Substitutions in an antibody Fv directed at a helix-turn-helix protein

The target, an HTH domain-containing protein from Perlabentimonas gracilis: MILKVKDQLETLHQQIENASTGTPAQLAQRLGVTARTVRNYISQLVKLGAPVEYSRSSQTYYYKHPVALRFTFEPLNTSAQETNGGGKSLSVSRIGGGV

The starting Fv: VH: QVQLQQPGTDLVKPGASVKLSCKASGYTFTDHRMHWVKQRPGQGLEWIGNIDPSDDNINQNEKFKNKATLTVDKSSSTAYMHLSSLTSEDSAVYYCAILTPPRDYWGQGTTLTVSS VL: DIVMTQSQKFMSTSVGDRVSVTCKASQNIESHLAWYQQKPGQSPKALIYSASYRHSGVPDRFTGSGSGTDFTLTISDVQSEDLTEYFCEQNYSTVITFGGGTKLEIK

Computed backbone of the complex, before any changes:
Amino acid sequence: MILKVKDQLETLHQQIENASTGTPAQLAQRLGVTARTVRNYISQLVKLGAPVEYSRSSQTYYYKHPVALRFTFEPLNTSAQETNGGGKSLSVSRIGGGV
Amino acid sequence: QVQLQQPGTDLVKPGASVKLSCKASGYTFTDHRMHWVKQRPGQGLEWIGNIDPSDDNINQNEKFKNKATLTVDKSSSTAYMHLSSLTSEDSAVYYCAILTPPRDYWGQGTTLTVSS
Amino acid sequence: DIVMTQSQKFMSTSVGDRVSVTCKASQNIESHLAWYQQKPGQSPKALIYSASYRHSGVPDRFTGSGSGTDFTLTISDVQSEDLTEYFCEQNYSTVITFGGGTKLEIK
Repeated sequence: MILKVKDQLETLHQQIENASTGTPAQLAQRLGVTARTVRNYISQLVKLGAPVEYSRSSQTYYYKHPVALRFTFEPLNTSAQETNGGGKSLSVSRIGGGV
Repeated sequence: QVQLQQPGTDLVKPGASVKLSCKASGYTFTDHRMHWVKQRPGQGLEWIGNIDPSDDNINQNEKFKNKATLTVDKSSSTAYMHLSSLTSEDSAVYYCAILTPPRDYWGQGTTLTVSS
Repeated sequence: DIVMTQSQKFMSTSVGDRVSVTCKASQNIESHLAWYQQKPGQSPKALIYSASYRHSGVPDRFTGSGSGTDFTLTISDVQSEDLTEYFCEQNYSTVITFGGGTKLEIK
């Protein structure tokens, strides 16, 4: 289940990145998912901090600024035990910002 | 694992109706649209339509508007396609499918034969 | 409806060759084009989505290209199992349409 969601979120990210999702109905069709699932996926990206917007004039979701979607393993840092960090993470980061 | 189970064959008479089934397992049935595809012997693929199991929303090829009716039974995770007023042109393999990039899942297809 | 045309019904090639299957849309479909493979007696299998992205598990000898109205599936280093039928499909519209298919045969 989690690997299927990962693959679907990566596919959605590609289409948002390209500003080529279409309307929510077209996006559901293109991803082969239900309207509820599209809403859930968009909500998850927003919760991760993705700058997703919808353009009615262009009929597409898009990012307000460039981002990357990353699935990473963060090492369990022996010196960072106070953070409870490590393990698998999912993140969105800004692309092109050097600072 | 995702599986779409279809009966292998069905034999019906001209003028009758048939209800083809596609039983889904291995995923949340209401998360994915179910597609139906027709393929006559030795011919290409023809999309019939799809249904959203969560709200019964249907996108359908206008060619099949008066031929095929798509429904679901959420309690049994089964999609159905009802074909009416059968003729020899309806003799084909009918696939159900989940087309969800970067993955797809297909039933094995039901071979429908319409014969007097 | 958006008509998808595969002008060559049959193409001859040899194992080890590079072959290109073409597909033309009756209108601009941006990059909303998929490619399917179907072997005799089997269900179809998706190869490419969004014109150029491979489905999971598809070998990298399959590449998709094109946008707008003209699309190409290229198979490099053709294998014997690749000598089968290929269909394009558009999902630009909520009404999906397939191309008529192209059968690859041994030369």

HC and LC mark the antibody's heavy and light chains, numbered sequentially along each chain, and residues without a chain label belong to the target. In the starting model, the antibody covered a helix bearing Asp7, Gln8, Thr11 and Gln14, a second helix ending in Gln29, Arg30 and Leu31, and the loop from Gly32 to Thr34 that leads into a third. All structures and effects on binding described here were computed, and none was tested by experiment. Each trial was compared with the parent sequence, meaning the best design up to that point.

The first trial put arginine in place of HC Asn50, which hydrogen-bonded to Gln29. The variant was a poorer predicted binder and was dropped. It could not be placed reliably on the target, perhaps because arginine was too long to reproduce the short amide's bond.

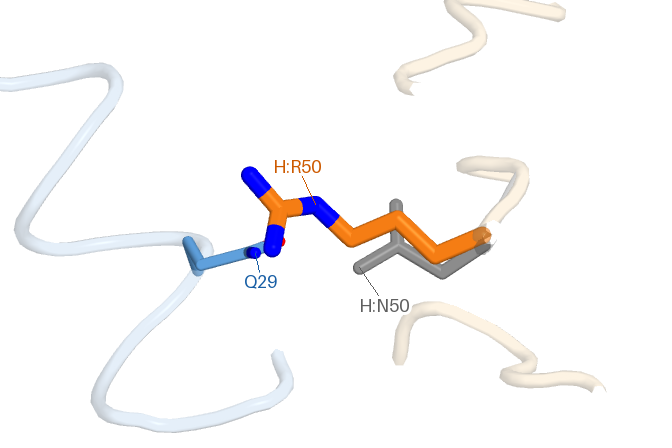
Arginine in place of HC Asn50 near Gln29, overlaid on the parent pose, with the old side chain gray, the new one orange and target residues blue. Each close-up shows one of several predicted models, with close polar atoms joined by dashes; the text goes by what most predictions agree on, which may be fewer bonds.

Next came glycine in place of LC Tyr49, a framework residue that lay against Thr11 and hydrogen-bonded to Gln14. The predicted effect was negative, and tyrosine stayed. No dependable binding arrangement emerged, suggesting that the ring supplied useful surface against this helix.

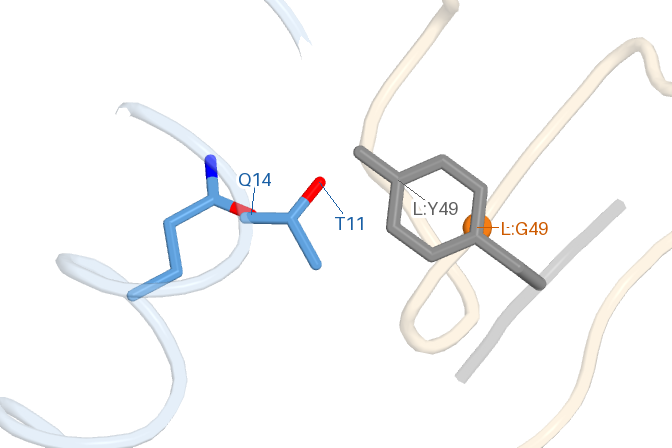
Glycine in place of LC Tyr49, with Thr11 and Gln14.

The third trial tested leucine in place of LC Ile96, which rested against Gln29. This was predicted to be tolerated, without enough difference to replace the parent sequence. Leucine made the same contact, as seemed reasonable for a similarly sized hydrocarbon.

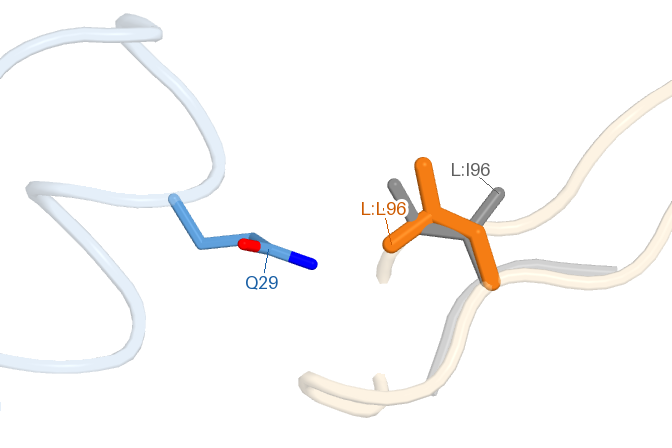
Leucine in place of LC Ile96, beside Gln29.

The fourth trial combined phenylalanine in place of HC Arg103, aspartate in place of both LC His32 and LC Asn91, and isoleucine in place of LC Thr94. The arginine had formed a salt bridge with Asp7, the histidine had hydrogen-bonded to Ser20 and Arg30, and the backbones of the last two had bonded to Arg30 and Gln29, respectively. The variant ranked lower and was discarded. Its pose was uncertain, so no single cause could be identified, although phenylalanine could not have kept the salt bridge.

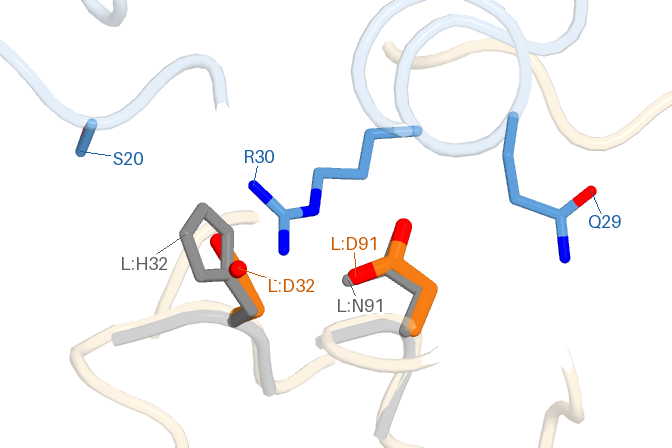
Aspartate in place of LC His32 and LC Asn91, overlaid on the parent pose near Ser20, Gln29 and Arg30.

The fifth trial introduced asparagine in place of HC Asp31, serine in place of HC Asn59, arginine in place of LC Tyr53 and histidine in place of LC Asn91. The aspartate had paired with Arg36 and made backbone bonds to Thr34 and Thr37, while the others had contacted Gln29, Gln14 and Arg30, respectively. By the model, this design was less likely to bind, and it was set aside. It had no trustworthy pose, and removing the charge opposite Arg36 was only one possible reason.

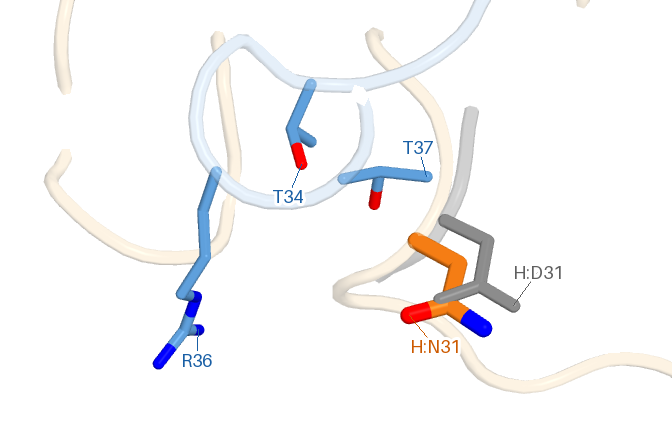
Asparagine in place of HC Asp31, with Thr34, Arg36 and Thr37.

The sixth trial placed tyrosine in place of HC His32, a CDR-H1 residue hydrogen-bonded to the backbone of Gly32. The result was a far better predicted binder and became the parent sequence. Tyrosine lay against Val33, while HC Thr100 gave up its bonds to Gln8 and Leu31 and settled against Gly32. A larger ring covering the nonpolar valine was apparently worth more than the lost hydrogen bonds.

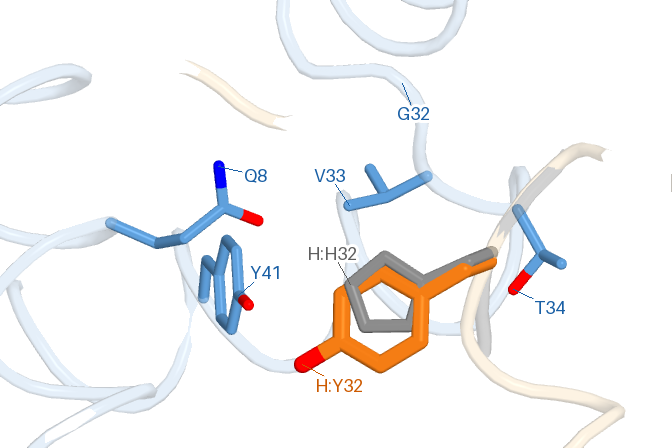
Tyrosine in place of HC His32, with Gln8, Gly32, Val33, Thr34 and Tyr41.

The seventh trial paired tyrosine in place of HC Asn59, which bonded to Gln29, with arginine in place of LC Asn91, which touched Arg30 and bonded to it through its backbone. The pair ranked higher and was carried forward. Tyrosine leaned on Gln29, and arginine kept the old contacts while adding hydrogen bonds to the backbone of Gln29 and Arg30. HC Arg33 also gained a bond to Gln29. Carbonyls exposed at a helix end often suit a positive side chain, which may explain the gain, but neither substitution was tested alone.

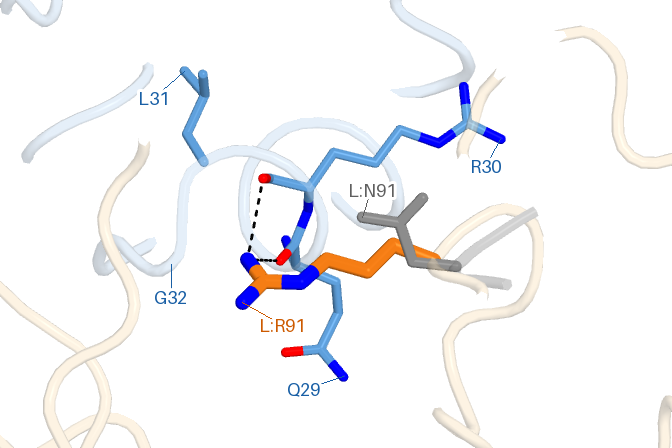
Arginine in place of LC Asn91, with Gln29, Arg30, Leu31 and Gly32.

The eighth trial used glutamate in place of HC Ser54, serine in place of HC Tyr105, phenylalanine in place of LC Tyr53 and arginine in place of LC Ser56. HC Ser54 had grazed Thr34 and Arg36, HC Tyr105 had brushed Lys4, LC Tyr53 had rested on Gln14, and LC Ser56 had lacked a consistent partner. The set was predicted to be advantageous, and all four entered the parent sequence. Glutamate lay against Thr34 and Arg36, phenylalanine kept the Gln14 contact, and the new serine made no lasting contact. Arginine formed a salt bridge with Asp7, despite the like charge of nearby Lys6. Longer side chains at the edges of the site plausibly helped, though the credit could not be divided.

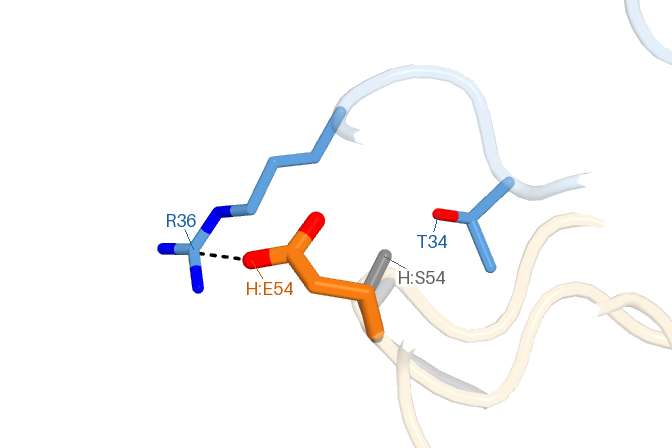
Glutamate in place of HC Ser54, with Thr34 and Arg36.

The ninth trial tried glutamate in place of LC Phe53, which touched Gln14, and phenylalanine in place of LC Tyr92, whose backbone bonded to Arg30. The ranking was essentially unchanged, so neither was kept. Glutamate scarcely reached Gln14, the bond to Arg30 survived, and LC Tyr49 gained a bond to Thr11. Neither the ring at LC 53 nor the hydroxyl at LC 92 appeared essential.

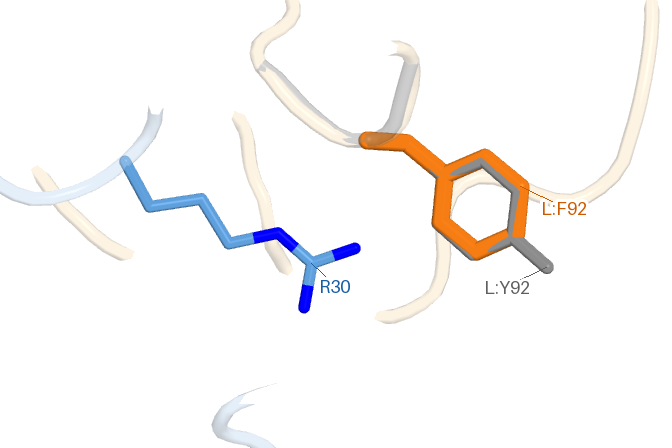
Phenylalanine in place of LC Tyr92, beside Arg30.

The tenth trial brought serine in place of HC Arg33, glutamine in place of HC Asp52, aspartate in place of HC Leu99 and asparagine in place of HC Thr100. The arginine had spanned Gln29, Gly32 and Val33, and HC Asp52 had met Thr34 and the Ala35 backbone. The leucine had skimmed Leu31 and Gly32, and the threonine had contacted Lys4, Gln8 and Gly32. The predicted effect was strongly negative, and the parent sequence stood. No convincing complex formed, possibly because so much of the surface around the target's loop changed at once.

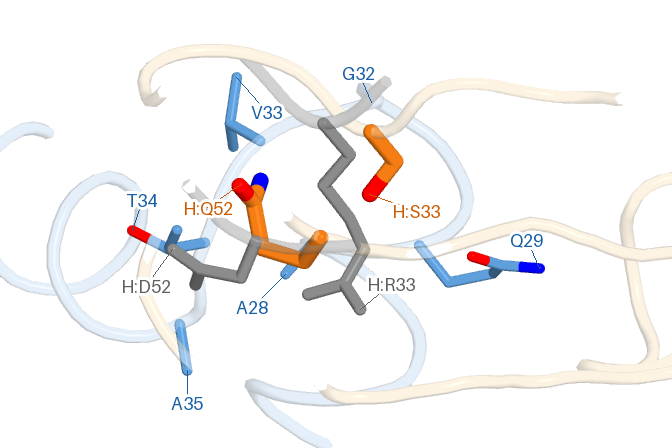
Serine in place of HC Arg33 and glutamine in place of HC Asp52, with Gln29 and Gly32 through Ala35.

The eleventh trial joined glycine in place of HC Asn50, a hydrogen-bond partner of Gln29, with aspartate in place of LC Tyr92, backbone-bonded to Arg30. This was a poorer predicted binder and was not retained. Aspartate added a salt bridge with Arg30, but glycine lost touch with the target, and backbone bonds from HC Thr30 and HC Asp31 to Thr34 disappeared. Those losses may have outweighed the new charge pair.

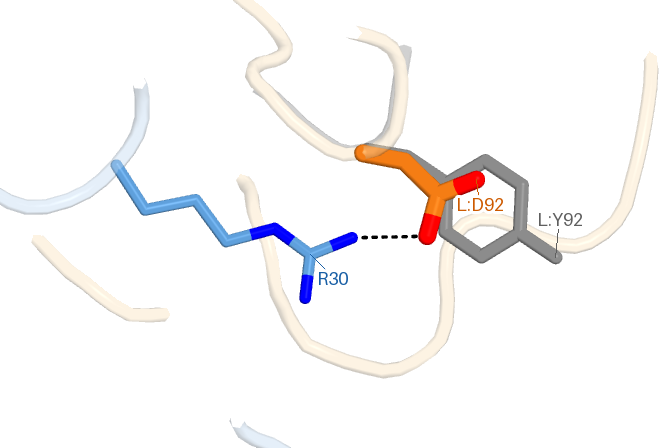
Aspartate in place of LC Tyr92, beside Arg30.

In the twelfth trial, asparagine went in place of HC Pro53, which sat against Thr34. Predicted binding was about the same, and proline stayed. Asparagine only brushed Thr34, so that contact probably contributed little.

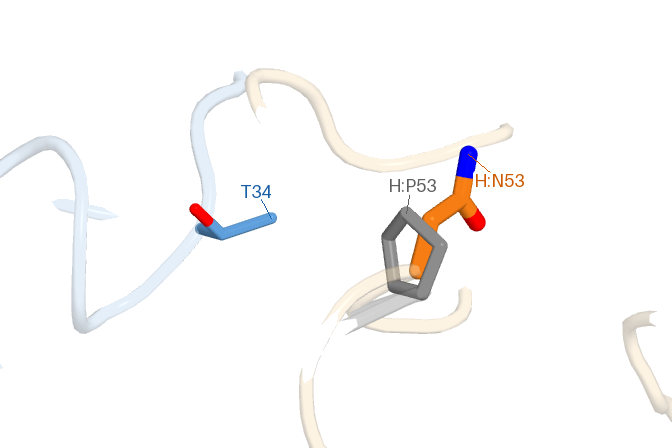
Asparagine in place of HC Pro53, beside Thr34.

The thirteenth trial examined serine in place of LC His32, which touched and bonded to both Ser20 and Arg30, and tryptophan in place of LC Tyr49, which rested on Thr11. The variant ranked lower and was dropped. Tryptophan covered Thr11 and Gln14, while serine kept a bond to Arg30 but lost Ser20. Serine may have been too small to bridge the gap, though the larger ring could also have been responsible.

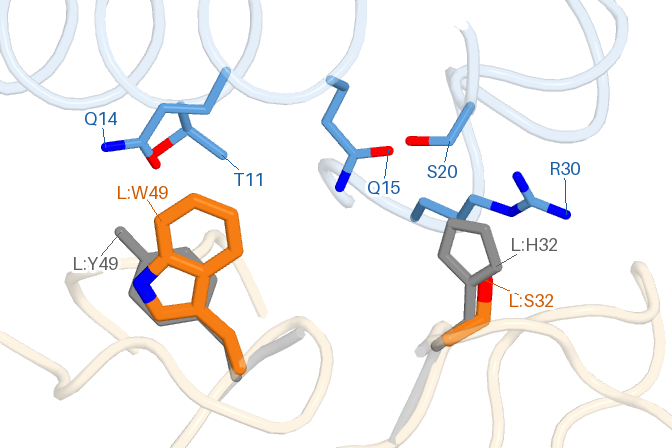
Serine in place of LC His32 and tryptophan in place of LC Tyr49, with Thr11, Gln14, Gln15, Ser20 and Arg30.

The fourteenth trial set proline in place of HC Arg33 and alanine in place of HC Asn50. Both originals had hydrogen-bonded to Gln29, and the arginine had also made a backbone bond with Gly32. The pair was predicted to be very damaging and was discarded. Proline touched Gly32 through Thr34, but all those bonds vanished, along with the neighboring backbone bonds to Thr34. Proline has no backbone amide hydrogen to donate, which may have disrupted the pairing of the two loops.

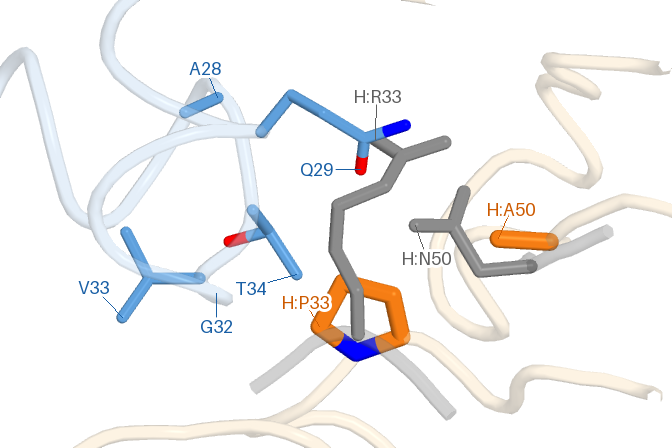
Proline in place of HC Arg33 and alanine in place of HC Asn50, with Ala28, Gln29, Gly32, Val33 and Thr34.

The fifteenth trial combined phenylalanine in place of HC Tyr59, serine in place of HC Thr100, arginine in place of HC Pro101 and arginine in place of LC Tyr49. These positions had contacted, in order, Gln29; Lys4, Gln8 and Gly32; Gln8 and Leu31; and Thr11. The model made this design far less likely to bind, and it was not adopted. Phenylalanine still met Gln29, but serine lost Lys4 and Gln8, and both new arginines made only glancing contacts. Flexible, charged side chains seemed poor replacements for closely fitting rings, although none was tested alone.

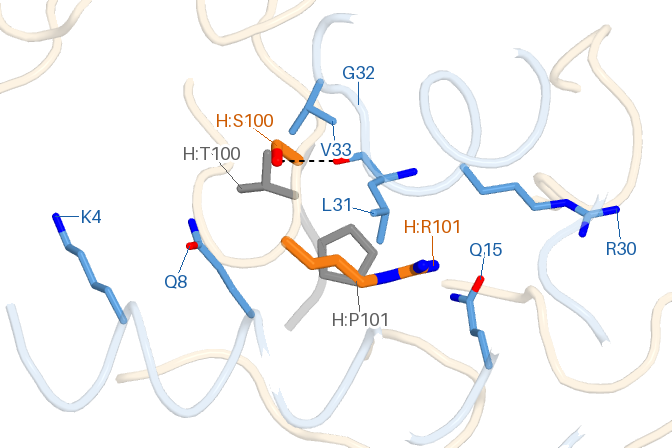
Serine in place of HC Thr100 and arginine in place of HC Pro101, with Lys4, Gln8, Gln15, Leu31 and Gly32.

The sixteenth trial put methionine in place of LC Ser50, which grazed Gln15. The predicted effect was neutral, leaving the parent sequence unchanged. Methionine made fuller contact with Gln15, but covering this polar residue apparently offered little.

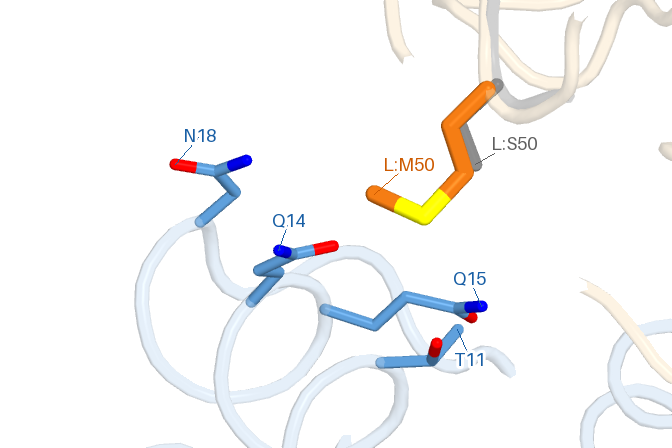
Methionine in place of LC Ser50, with Thr11, Gln14, Gln15 and Asn18.

The seventeenth trial introduced tyrosine in place of both HC Asn50 and HC Asp55, glutamine in place of HC Tyr59 and alanine in place of LC Ser50. HC Asn50 and HC Tyr59 had engaged Gln29, while the aspartate and serine had lightly touched Ala35 and Gln15. The variant ranked far lower and was discarded. The model could not settle on a pose, and crowding near Gln29 was one possible cause.

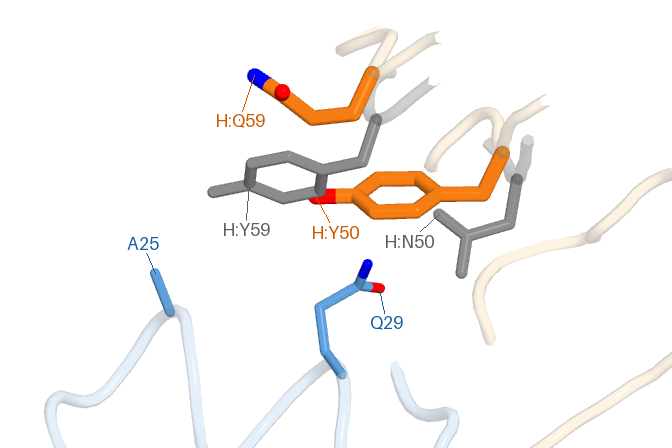
Tyrosine in place of HC Asn50 and glutamine in place of HC Tyr59, overlaid on the parent pose near Ala25 and Gln29.

The eighteenth trial tested phenylalanine in place of HC Arg103, which touched Lys4 and paired with Asp7, and aspartate in place of LC Arg91, which bonded to the backbone of Gln29 and Arg30. This was a much poorer predicted binder, without a reliable pose, and was not kept. Phenylalanine could not pair with Asp7, and aspartate could not donate bonds to carbonyls, so either might have been responsible.

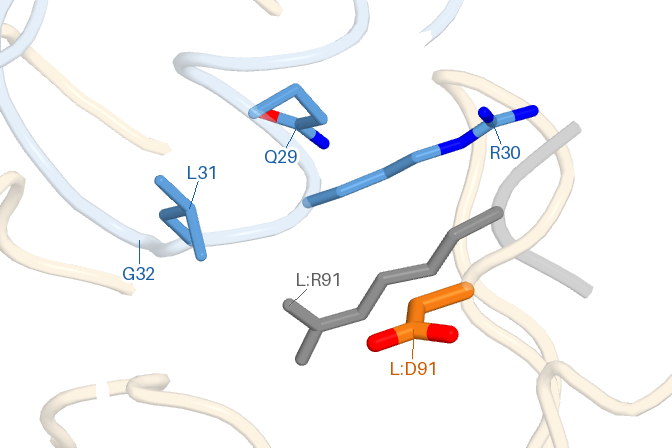
Aspartate in place of LC Arg91, with Gln29, Arg30, Leu31 and Gly32.

The best design overall came from the eighth trial, carrying HC Tyr32, Glu54, Tyr59 and Ser105 with LC Phe53, Arg56 and Arg91. It was a far better predicted binder than the starting Fv, with a confidently modeled interface.

Its sequence: VH: QVQLQQPGTDLVKPGASVKLSCKASGYTFTDYRMHWVKQRPGQGLEWIGNIDPEDDNIYQNEKFKNKATLTVDKSSSTAYMHLSSLTSEDSAVYYCAILTPPRDSWGQGTTLTVSS VL: DIVMTQSQKFMSTSVGDRVSVTCKASQNIESHLAWYQQKPGQSPKALIYSASFRHRGVPDRFTGSGSGTDFTLTISDVQSEDLTEYFCEQRYSTVITFGGGTKLEIK

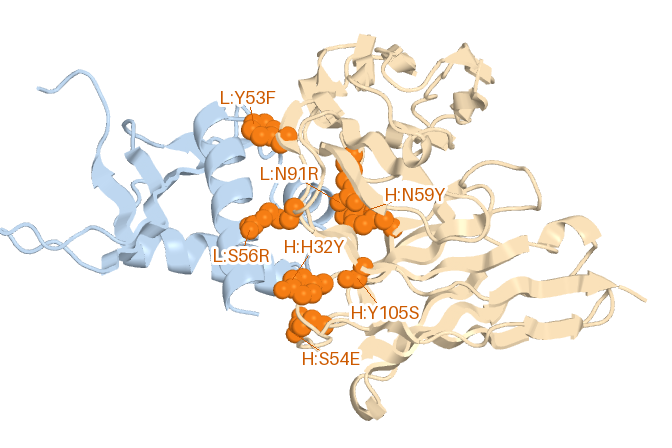
The final complex, with the target pale blue, the antibody pale orange and side chains that differ from the start as orange spheres.

The predictions favored a close fit from Gln29 to Thr34, with backbone bonds from HC Thr30, Asp31 and Arg33. The clearest single gain was tyrosine at HC 32, against Val33. Around Gln29 they favored a short amide at HC 50, since every variant lacking that asparagine ranked lower, and around Arg30 they favored keeping LC His32. A ring at HC 59 and a long hydrogen-bond donor at LC 91 helped as a pair. Along the first helix, the preferred design had compact HC Thr100 and Pro101, the ring of LC Tyr49 over Thr11, and arginines at HC 103 and LC 56 facing Asp7.

The predictions argued against removing the LC 49 side chain or putting arginine at HC 50. On the weaker evidence of combined substitutions, they also disfavored serine or proline at HC 33, aspartate at LC 91 and phenylalanine at HC 103. HC 53 and LC 50, 53 and 96 tolerated changes without predicted benefit, and an added contact or salt bridge did not by itself guarantee a higher rank.